# Designing a minibinder against dynein regulatory complex subunit 2

The target is dynein regulatory complex subunit 2 from a flatworm (Platyhelminthes), possibly just one domain of the protein.

Target sequence: MAKKKLKNMTEAEKAARLEQQRLAALAAAKKKEDLLHLYLKNKLEKEEQITKINTLKLNHQWRMLLRKAKSKEVKNDLQILKSTFDRIKDRKENILKTLNKELEQSEEQYMMSMRNHLHNLDLLVG

The site runs roughly from target K43 to K92, along two helical stretches joined by a short loop, and mixes hydrophobic, polar and charged side chains. The binder is a helical minibinder of 66 residues.

Starting design: SEERKIEILSQAAAIKDIANELIAKRERRLKEGGGDDSEEILEDIELIREFASIFMEYFESELKAA

Co-folded model of the target and the binder:
Amino acid sequence: MAKKKLKNMTEAEKAARLEQQRLAALAAAKKKEDLLHLYLKNKLEKEEQITKINTLKLNHQWRMLLRKAKSKEVKNDLQILKSTFDRIKDRKENILKTLNKELEQSEEQYMMSMRNHLHNLDLLVG
Amino acid sequence: SEERKIEILSQAAAIKDIANELIAKRERRLKEGGGDDSEEILEDIELIREFASIFMEYFESELKAA
Repeated sequence: MAKKKLKNMTEAEKAARLEQQRLAALAAAKKKEDLLHLYLKNKLEKEEQITKINTLKLNHQWRMLLRKAKSKEVKNDLQILKSTFDRIKDRKENILKTLNKELEQSEEQYMMSMRNHLHNLDLLVG
Repeated sequence: SEERKIEILSQAAAIKDIANELIAKRERRLKEGGGDDSEEILEDIELIREFASIFMEYFESELKAA
């Protein structure tokens, strides 16, 4: 009886310790995932803000320098440079859109999972 | 982030190559023509260099963000 009770208490302590380790590992993994998600979101927002400021600055400088161009030929050549730059910029914007869409899809999948979890809890309570 | 830096440098090189080609075209005209148009051709070269510099500053700012 005492041996069986002690064995059960030892097994219960072992199971509780394993469960505590498992919960701590799950909490650490979730915290790491949340920090990564926040980091990526903040980085995308910062890059978008920097790109917006740089674009406004470049457009202003472009207009000022284009007014200095007197030759039709040099205006056409400068337009070729601007067109090439705009194509490069559009490609970068498409990459950022794709990354933002992937991040939004990840957030939406998480929110859908959370809503389903909360809905199931309401059914159990109700 | 290292992939973005390589891509940005490749984009900057493409713009620089086009600007250098436009400058080389005008430098050939200086060799062939000379004379009265030389100062106007030099002004055009300087203008192309100024635009190229503006684009390089844009790429440099993008490198700092990456």

All structures and outcomes here are computed: a predicted model of the interface decides how each design ranks, and nothing has been measured. Each design is made from the best one so far, called the reference, and compared with it. Mutations always refer to the binder.

1. S1W/D44F puts aromatic side chains at the binder's N-terminus and in helix 2. The starting design has no reliable placement on the target, so neither old residue has known partners. The design ranks worse. Its placement is also uncertain, leaving no contacts to explain the result, and the start remains the reference.

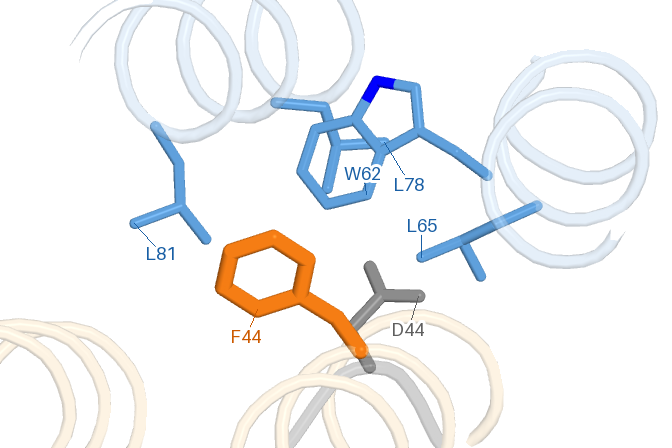
D44F near target W62, L65, L78 and L81, with the old binder laid onto the new pose; close-ups show old side chains in gray, new ones in orange and target residues in blue. Each close-up shows one of several predicted models, with close polar atoms joined by dashes; the description keeps to bonds found in a majority of the models.

2. F51H swaps a hydrophobic ring in helix 2, as yet without assignable contacts, for a smaller, more polar one. The predicted effect is negative. The model still cannot place the binder, so a cost from lost hydrophobic surface is only a guess.

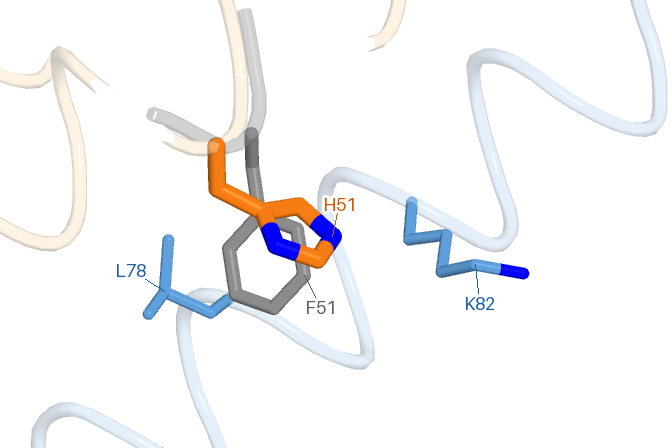
F51H near target L78 and K82, with the old binder laid onto the new pose.

3. E50G/S53A/Y58W changes three helix 2 residues whose partners are likewise unknown. This design ranks better and becomes the reference. A defined pose emerges, with binder W58 against target N54, L58 and F85 and hydrogen-bonded to target T55. Binder G50 only grazes target L65, and A53 makes no consistent contact. The broad indole ring is a plausible anchor, though its contribution cannot be separated from the other two mutations.

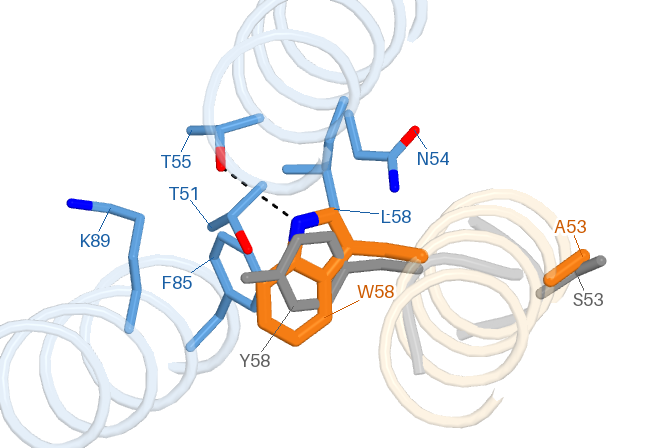
Y58W and S53A, with target T51, N54, T55, L58, F85 and K89.

4. R26I/I54V alters both helices. In helix 1, R26 forms a salt bridge with target D77; in helix 2, I54 rests against target L58, Q61 and L65. The design is predicted to bind far worse, and the pose becomes unreliable. Isoleucine cannot pair with a carboxylate and valine has a shorter reach, so either loss could be responsible.

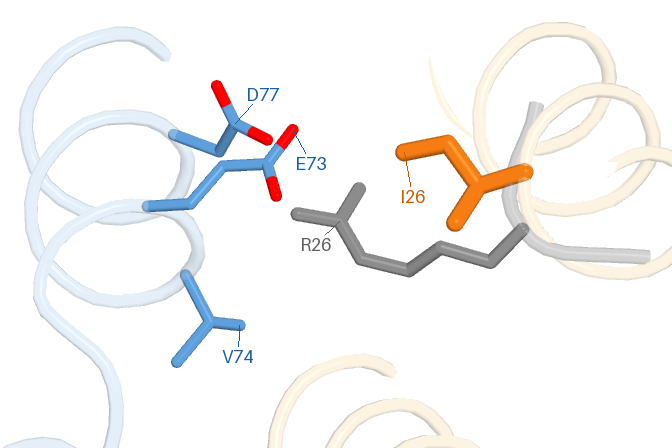
R26I laid onto the reference pose, near target E73, V74 and D77.

5. I54W alone enlarges the side chain that meets target L58, Q61 and L65. It ranks worse, with no dependable pose. A space that accommodates isoleucine may be too tight, or the wrong shape, for a rigid indole.

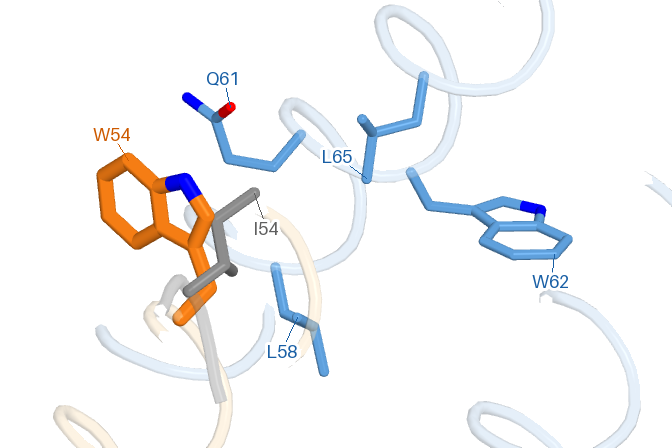
I54W, with target L58, Q61, W62 and L65.

6. R26H/F51Y replaces the arginine paired with target D77 and adds a hydroxyl to F51, which sits among target W62, L65, L78 and L81. The predicted effect is strongly negative, and the binder loses its defined position. Histidine is shorter than arginine and mostly neutral, so it may serve target D77 poorly, but this pair does not reveal what either mutation does alone.

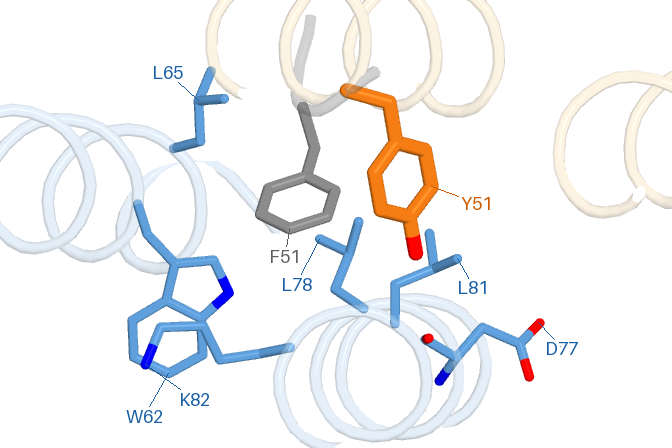
F51Y laid onto the reference pose, among target W62, L65, D77, L78, L81 and K82.

7. I18L/L22H changes neighboring turns of helix 1, where I18 touches target L81 and T84, and L22 touches target D77 and L81. The design ranks worse and cannot be placed with confidence. Reshaping one side chain and making the other polar probably disturbs their shared cover over target L81.

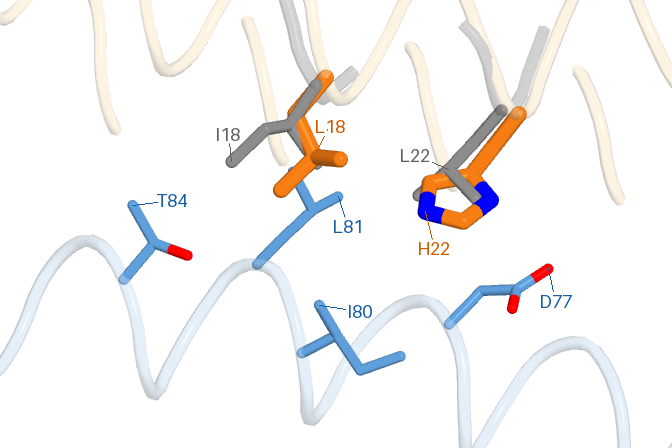
I18L and L22H, with target D77, I80, L81 and T84.

8. Q11D puts a negative charge on a helix 1 residue that leans on target I88. The design is predicted to bind better and takes over as the reference. Binder D11 keeps that contact and adds a salt bridge to target R91. Elsewhere, binder I15 reaches target L81, binder F59 meets target F85, and binder S61 hydrogen-bonds to target N54. The new charge pair likely helps settle both helices.

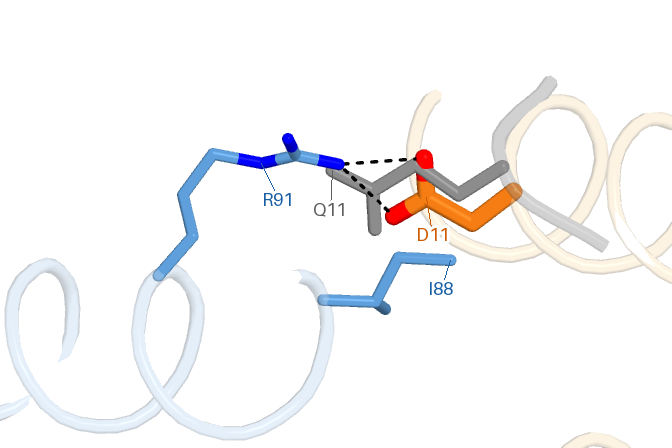
Q11D, with target I88 and R91.

9. R4E reverses a charge near the start of helix 1, where R4 forms a salt bridge with target E47 and touches target L99. It ranks far worse. Binder E4 now lies close to target E47, probably turning attraction into repulsion. Helix 2 contacts change too: binder W58 loses its hydrogen bond to target T55, and binder A65 leaves target I50.

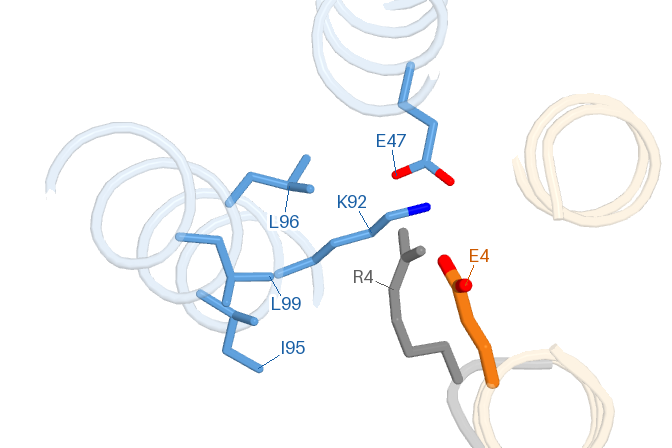
R4E, with target E47, K92, I95, L96 and L99.

10. E7Q/F51Y/F55L changes one peripheral residue and two central ones. E7 only brushes target I95, F51 contacts target W62, L65, L66 and L78, and F55 contacts target L58, W62, L81, K82 and F85. The predicted effect is positive, and all three mutations are carried forward. Binder Q7 grazes target R91, Y51 lies against target W62, L65, L78, L81 and K82, and L55 keeps only target F85. Binder A19 and L22 gain contact with target L81 as I15 loses it, and binder I54 leaves target L58 and L65. The smaller leucine may make room for tyrosine, although no mutation is isolated. F51Y also appeared in design 6, so its value may depend on what accompanies it.

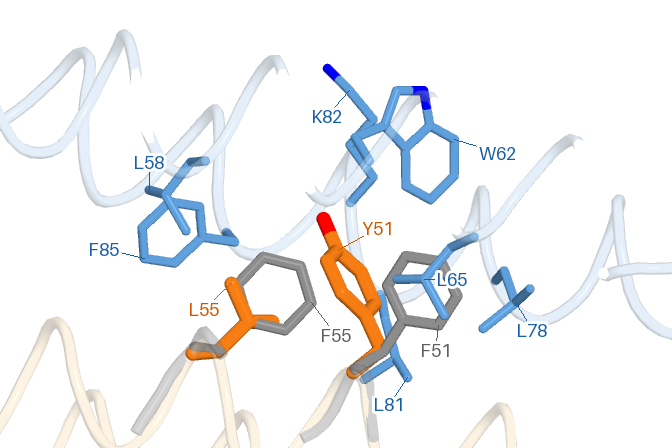
F51Y and F55L, with target L58, W62, L65, L78, L81, K82 and F85.

11. R4K/I18S/L22E runs along helix 1. R4 pairs with target E47 while lying near the like charge of target K92, and I18 and L22 both cover target L81. This design ranks far worse, and no clear pose survives. Lysine preserves the charge, so the likelier causes are the loss of hydrophobic cover and a new carboxylate beside target D77, though R4K may contribute.

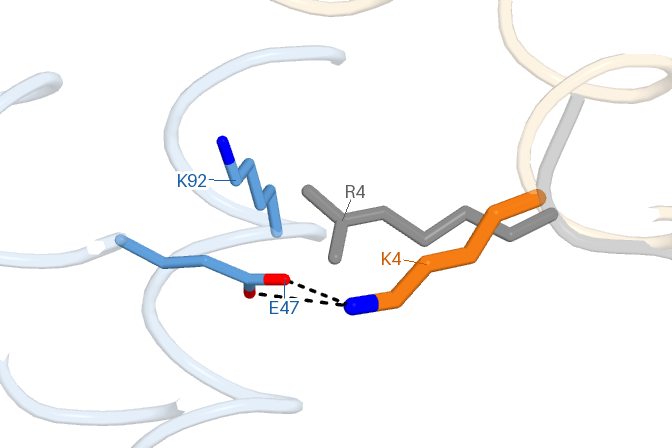
R4K, with target E47 and K92.

12. L47D/I54A changes two aliphatic residues in helix 2: L47 lies on target K68 and A69, and I54 on target Q61. The design is predicted to bind much worse, with its placement uncertain. Both mutations remove nonpolar surface, and aspartate is a poor helix former. Any attraction to target K68 appears insufficient to compensate.

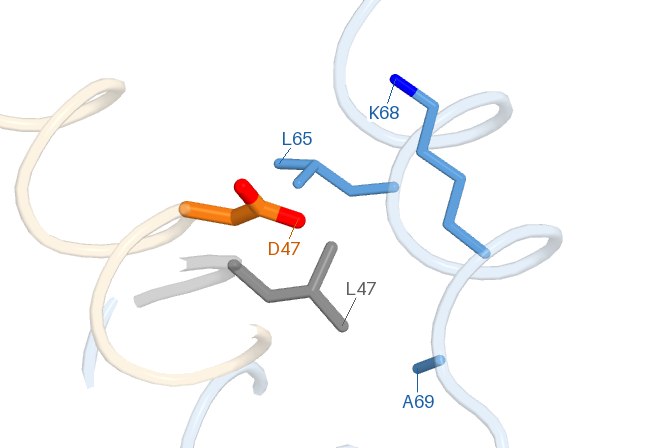
L47D laid onto the reference pose, near target L65, K68 and A69.

13. R4L substitutes a neutral, hydrophobic residue for the arginine between target E47 and K92. The predicted effect is strongly negative, and the model no longer settles on a pose. Leucine introduces no repulsion, so together with design 9 this suggests that the salt bridge to target E47 is itself valuable.

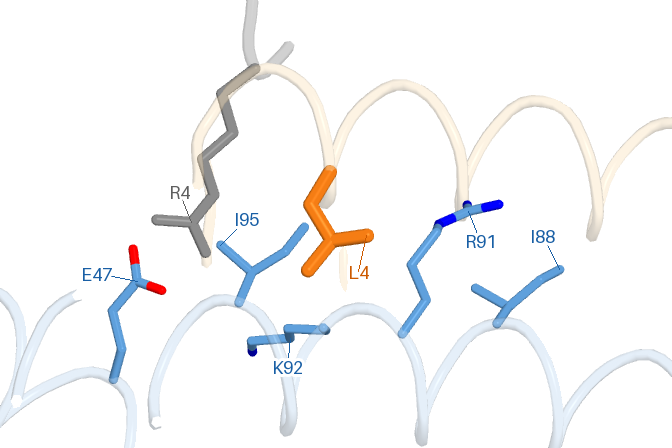
R4L laid onto the reference pose, near target E47, I88, R91, K92 and I95.

14. R26Q/L55S/F59V changes the partner of target D77 and two helix 2 residues: L55 touches target F85, and F59 touches target F85 and I88. The design ranks far worse. Binder Q26 only skims target V74 and D77, S55 still meets target F85, and V59 has no lasting contact. Among other shifts, binder E43 loses its salt bridge to target K70. Thinner packing around target F85 and weaker polar pairing could both matter.

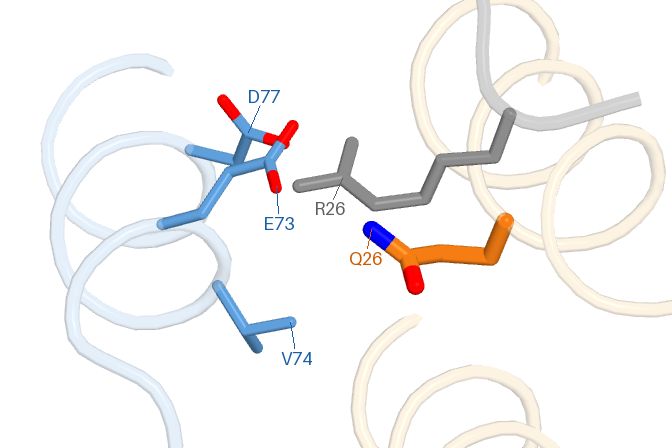
R26Q, with target E73, V74 and D77.

15. F59M alone replaces the ring against target F85 and I88 with a flexible chain. It is predicted to bind far worse and has no trustworthy pose. Methionine is also hydrophobic, so this patch seems to need the size and flat shape of phenylalanine, consistent with the lost contacts of valine in design 14.

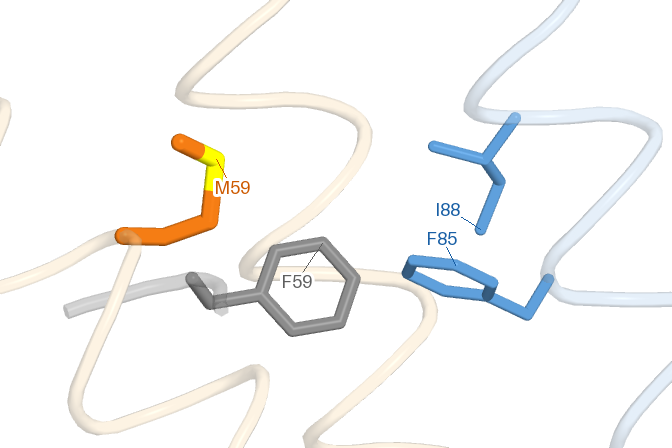
F59M laid onto the reference pose, near target F85 and I88.

16. I54N puts a polar amide where isoleucine touches target Q61. It ranks far worse, and the pose is again uncertain. The modest contact of binder I54 does not fully explain so large a drop. With tryptophan also disfavored, the position may need isoleucine's particular shape and nonpolar character, perhaps partly to support the binder's own fold.

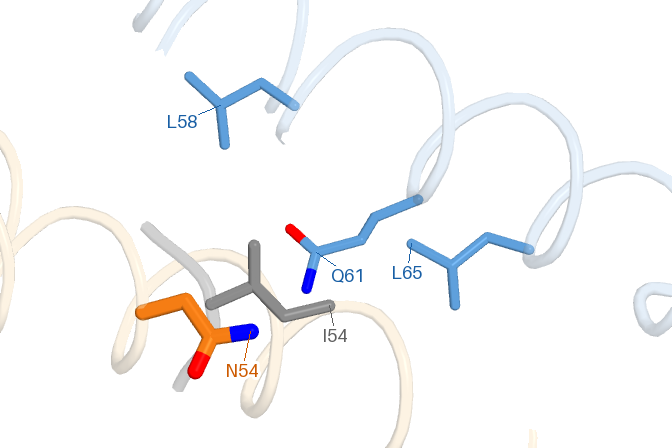
I54N laid onto the reference pose, near target L58, Q61 and L65.

17. A19L/L47V/Y51W resizes three side chains. A19 touches target L81, L47 touches target K68 and A69, and Y51 sits among target W62, L65, L78, L81 and K82. The predicted effect is strongly negative. Binder L19 and V47 keep the same partners, while W51 trades target K82 for L58. Helix 1 loses contacts: binder I15 with target F85, binder I18 with target T84, and binder L22 with target L81. Added bulk may push that helix out of position, though the contacts identify no single cause.

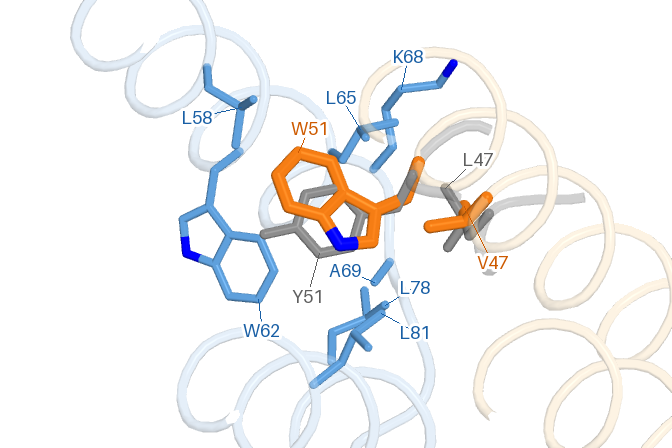
Y51W and L47V, with target L58, W62, L65, K68, A69, L78 and L81.

18. R26Y/A65L changes opposite ends of the interface. R26 forms its salt bridge with target D77, and A65 makes a backbone hydrogen bond to target K43. The design ranks better and becomes the reference. Binder Y26 hydrogen-bonds to target D77, and binder L65 nestles against target E47 and I50. Tyrosine may keep a polar link that isoleucine, histidine and glutamine supply poorly or not at all, while leucine adds packing. Either could account for the gain.

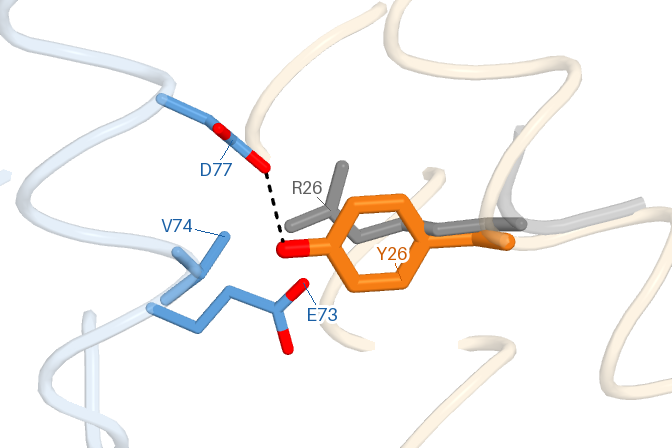
R26Y, with target E73, V74 and D77.

19. S10A/R29E/I54E changes S10, which has no regular target partner, R29, which pairs with target E73, and I54, which touches target Q61. The design is predicted to bind far worse and cannot be placed reliably. Binder E29 would face a like charge, and E54 would put a carboxylate where nonpolar isoleucine sat. Both are plausible causes.

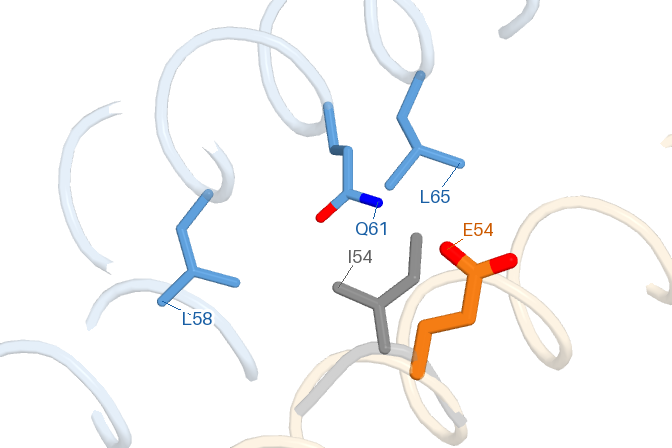
I54E laid onto the reference pose, near target L58, Q61 and L65.

The best design overall is design 18, which carries E7Q/Q11D/R26Y/E50G/F51Y/S53A/F55L/Y58W/A65L. It ranks far better than the start, and its predicted interface is confident.

Final design: SEERKIQILSDAAAIKDIANELIAKYERRLKEGGGDDSEEILEDIELIRGYAAILMEWFESELKLA

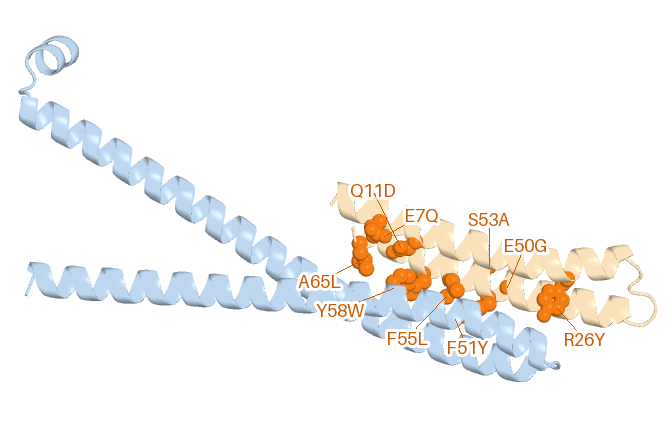
The whole final complex, with the target in pale blue, the binder in pale orange and side chains that differ from the start as orange spheres.

Against this target, the predictions favor a closely fitted hydrophobic center. On binder helix 2, Y51 lies among target W62, L65, L78 and L81, while L55, W58 and F59 surround target F85. Binder I54 covers target Q61, and binder L47 and L65 extend the packing to the target's loop and I50, respectively. On helix 1, binder I15, I18, A19 and L22 form a nonpolar strip along target L81, T84, F85 and I88. The clearest evidence, from single mutations, favors phenylalanine at binder position 59 and isoleucine at 54.

Around that center, the predictions favor complementary polar groups: arginine at binder position 4 for target E47, and aspartate at 11 for target R91. Less directly, they support positive residues at binder positions 25 and 29 facing target E73 and D77, and a long hydrogen-bond donor at 26. Binder E43 and E62 complete the rim by pairing with target K70 and K92.

The predictions disfavor removing or reversing the charge at binder position 4, giving up the ring at 59, and putting bulky or polar residues at 54. Combined mutations also suggest avoiding polar residues in the helix 1 strip, extra bulk around target L81, and acidic side chains facing target E73 or D77.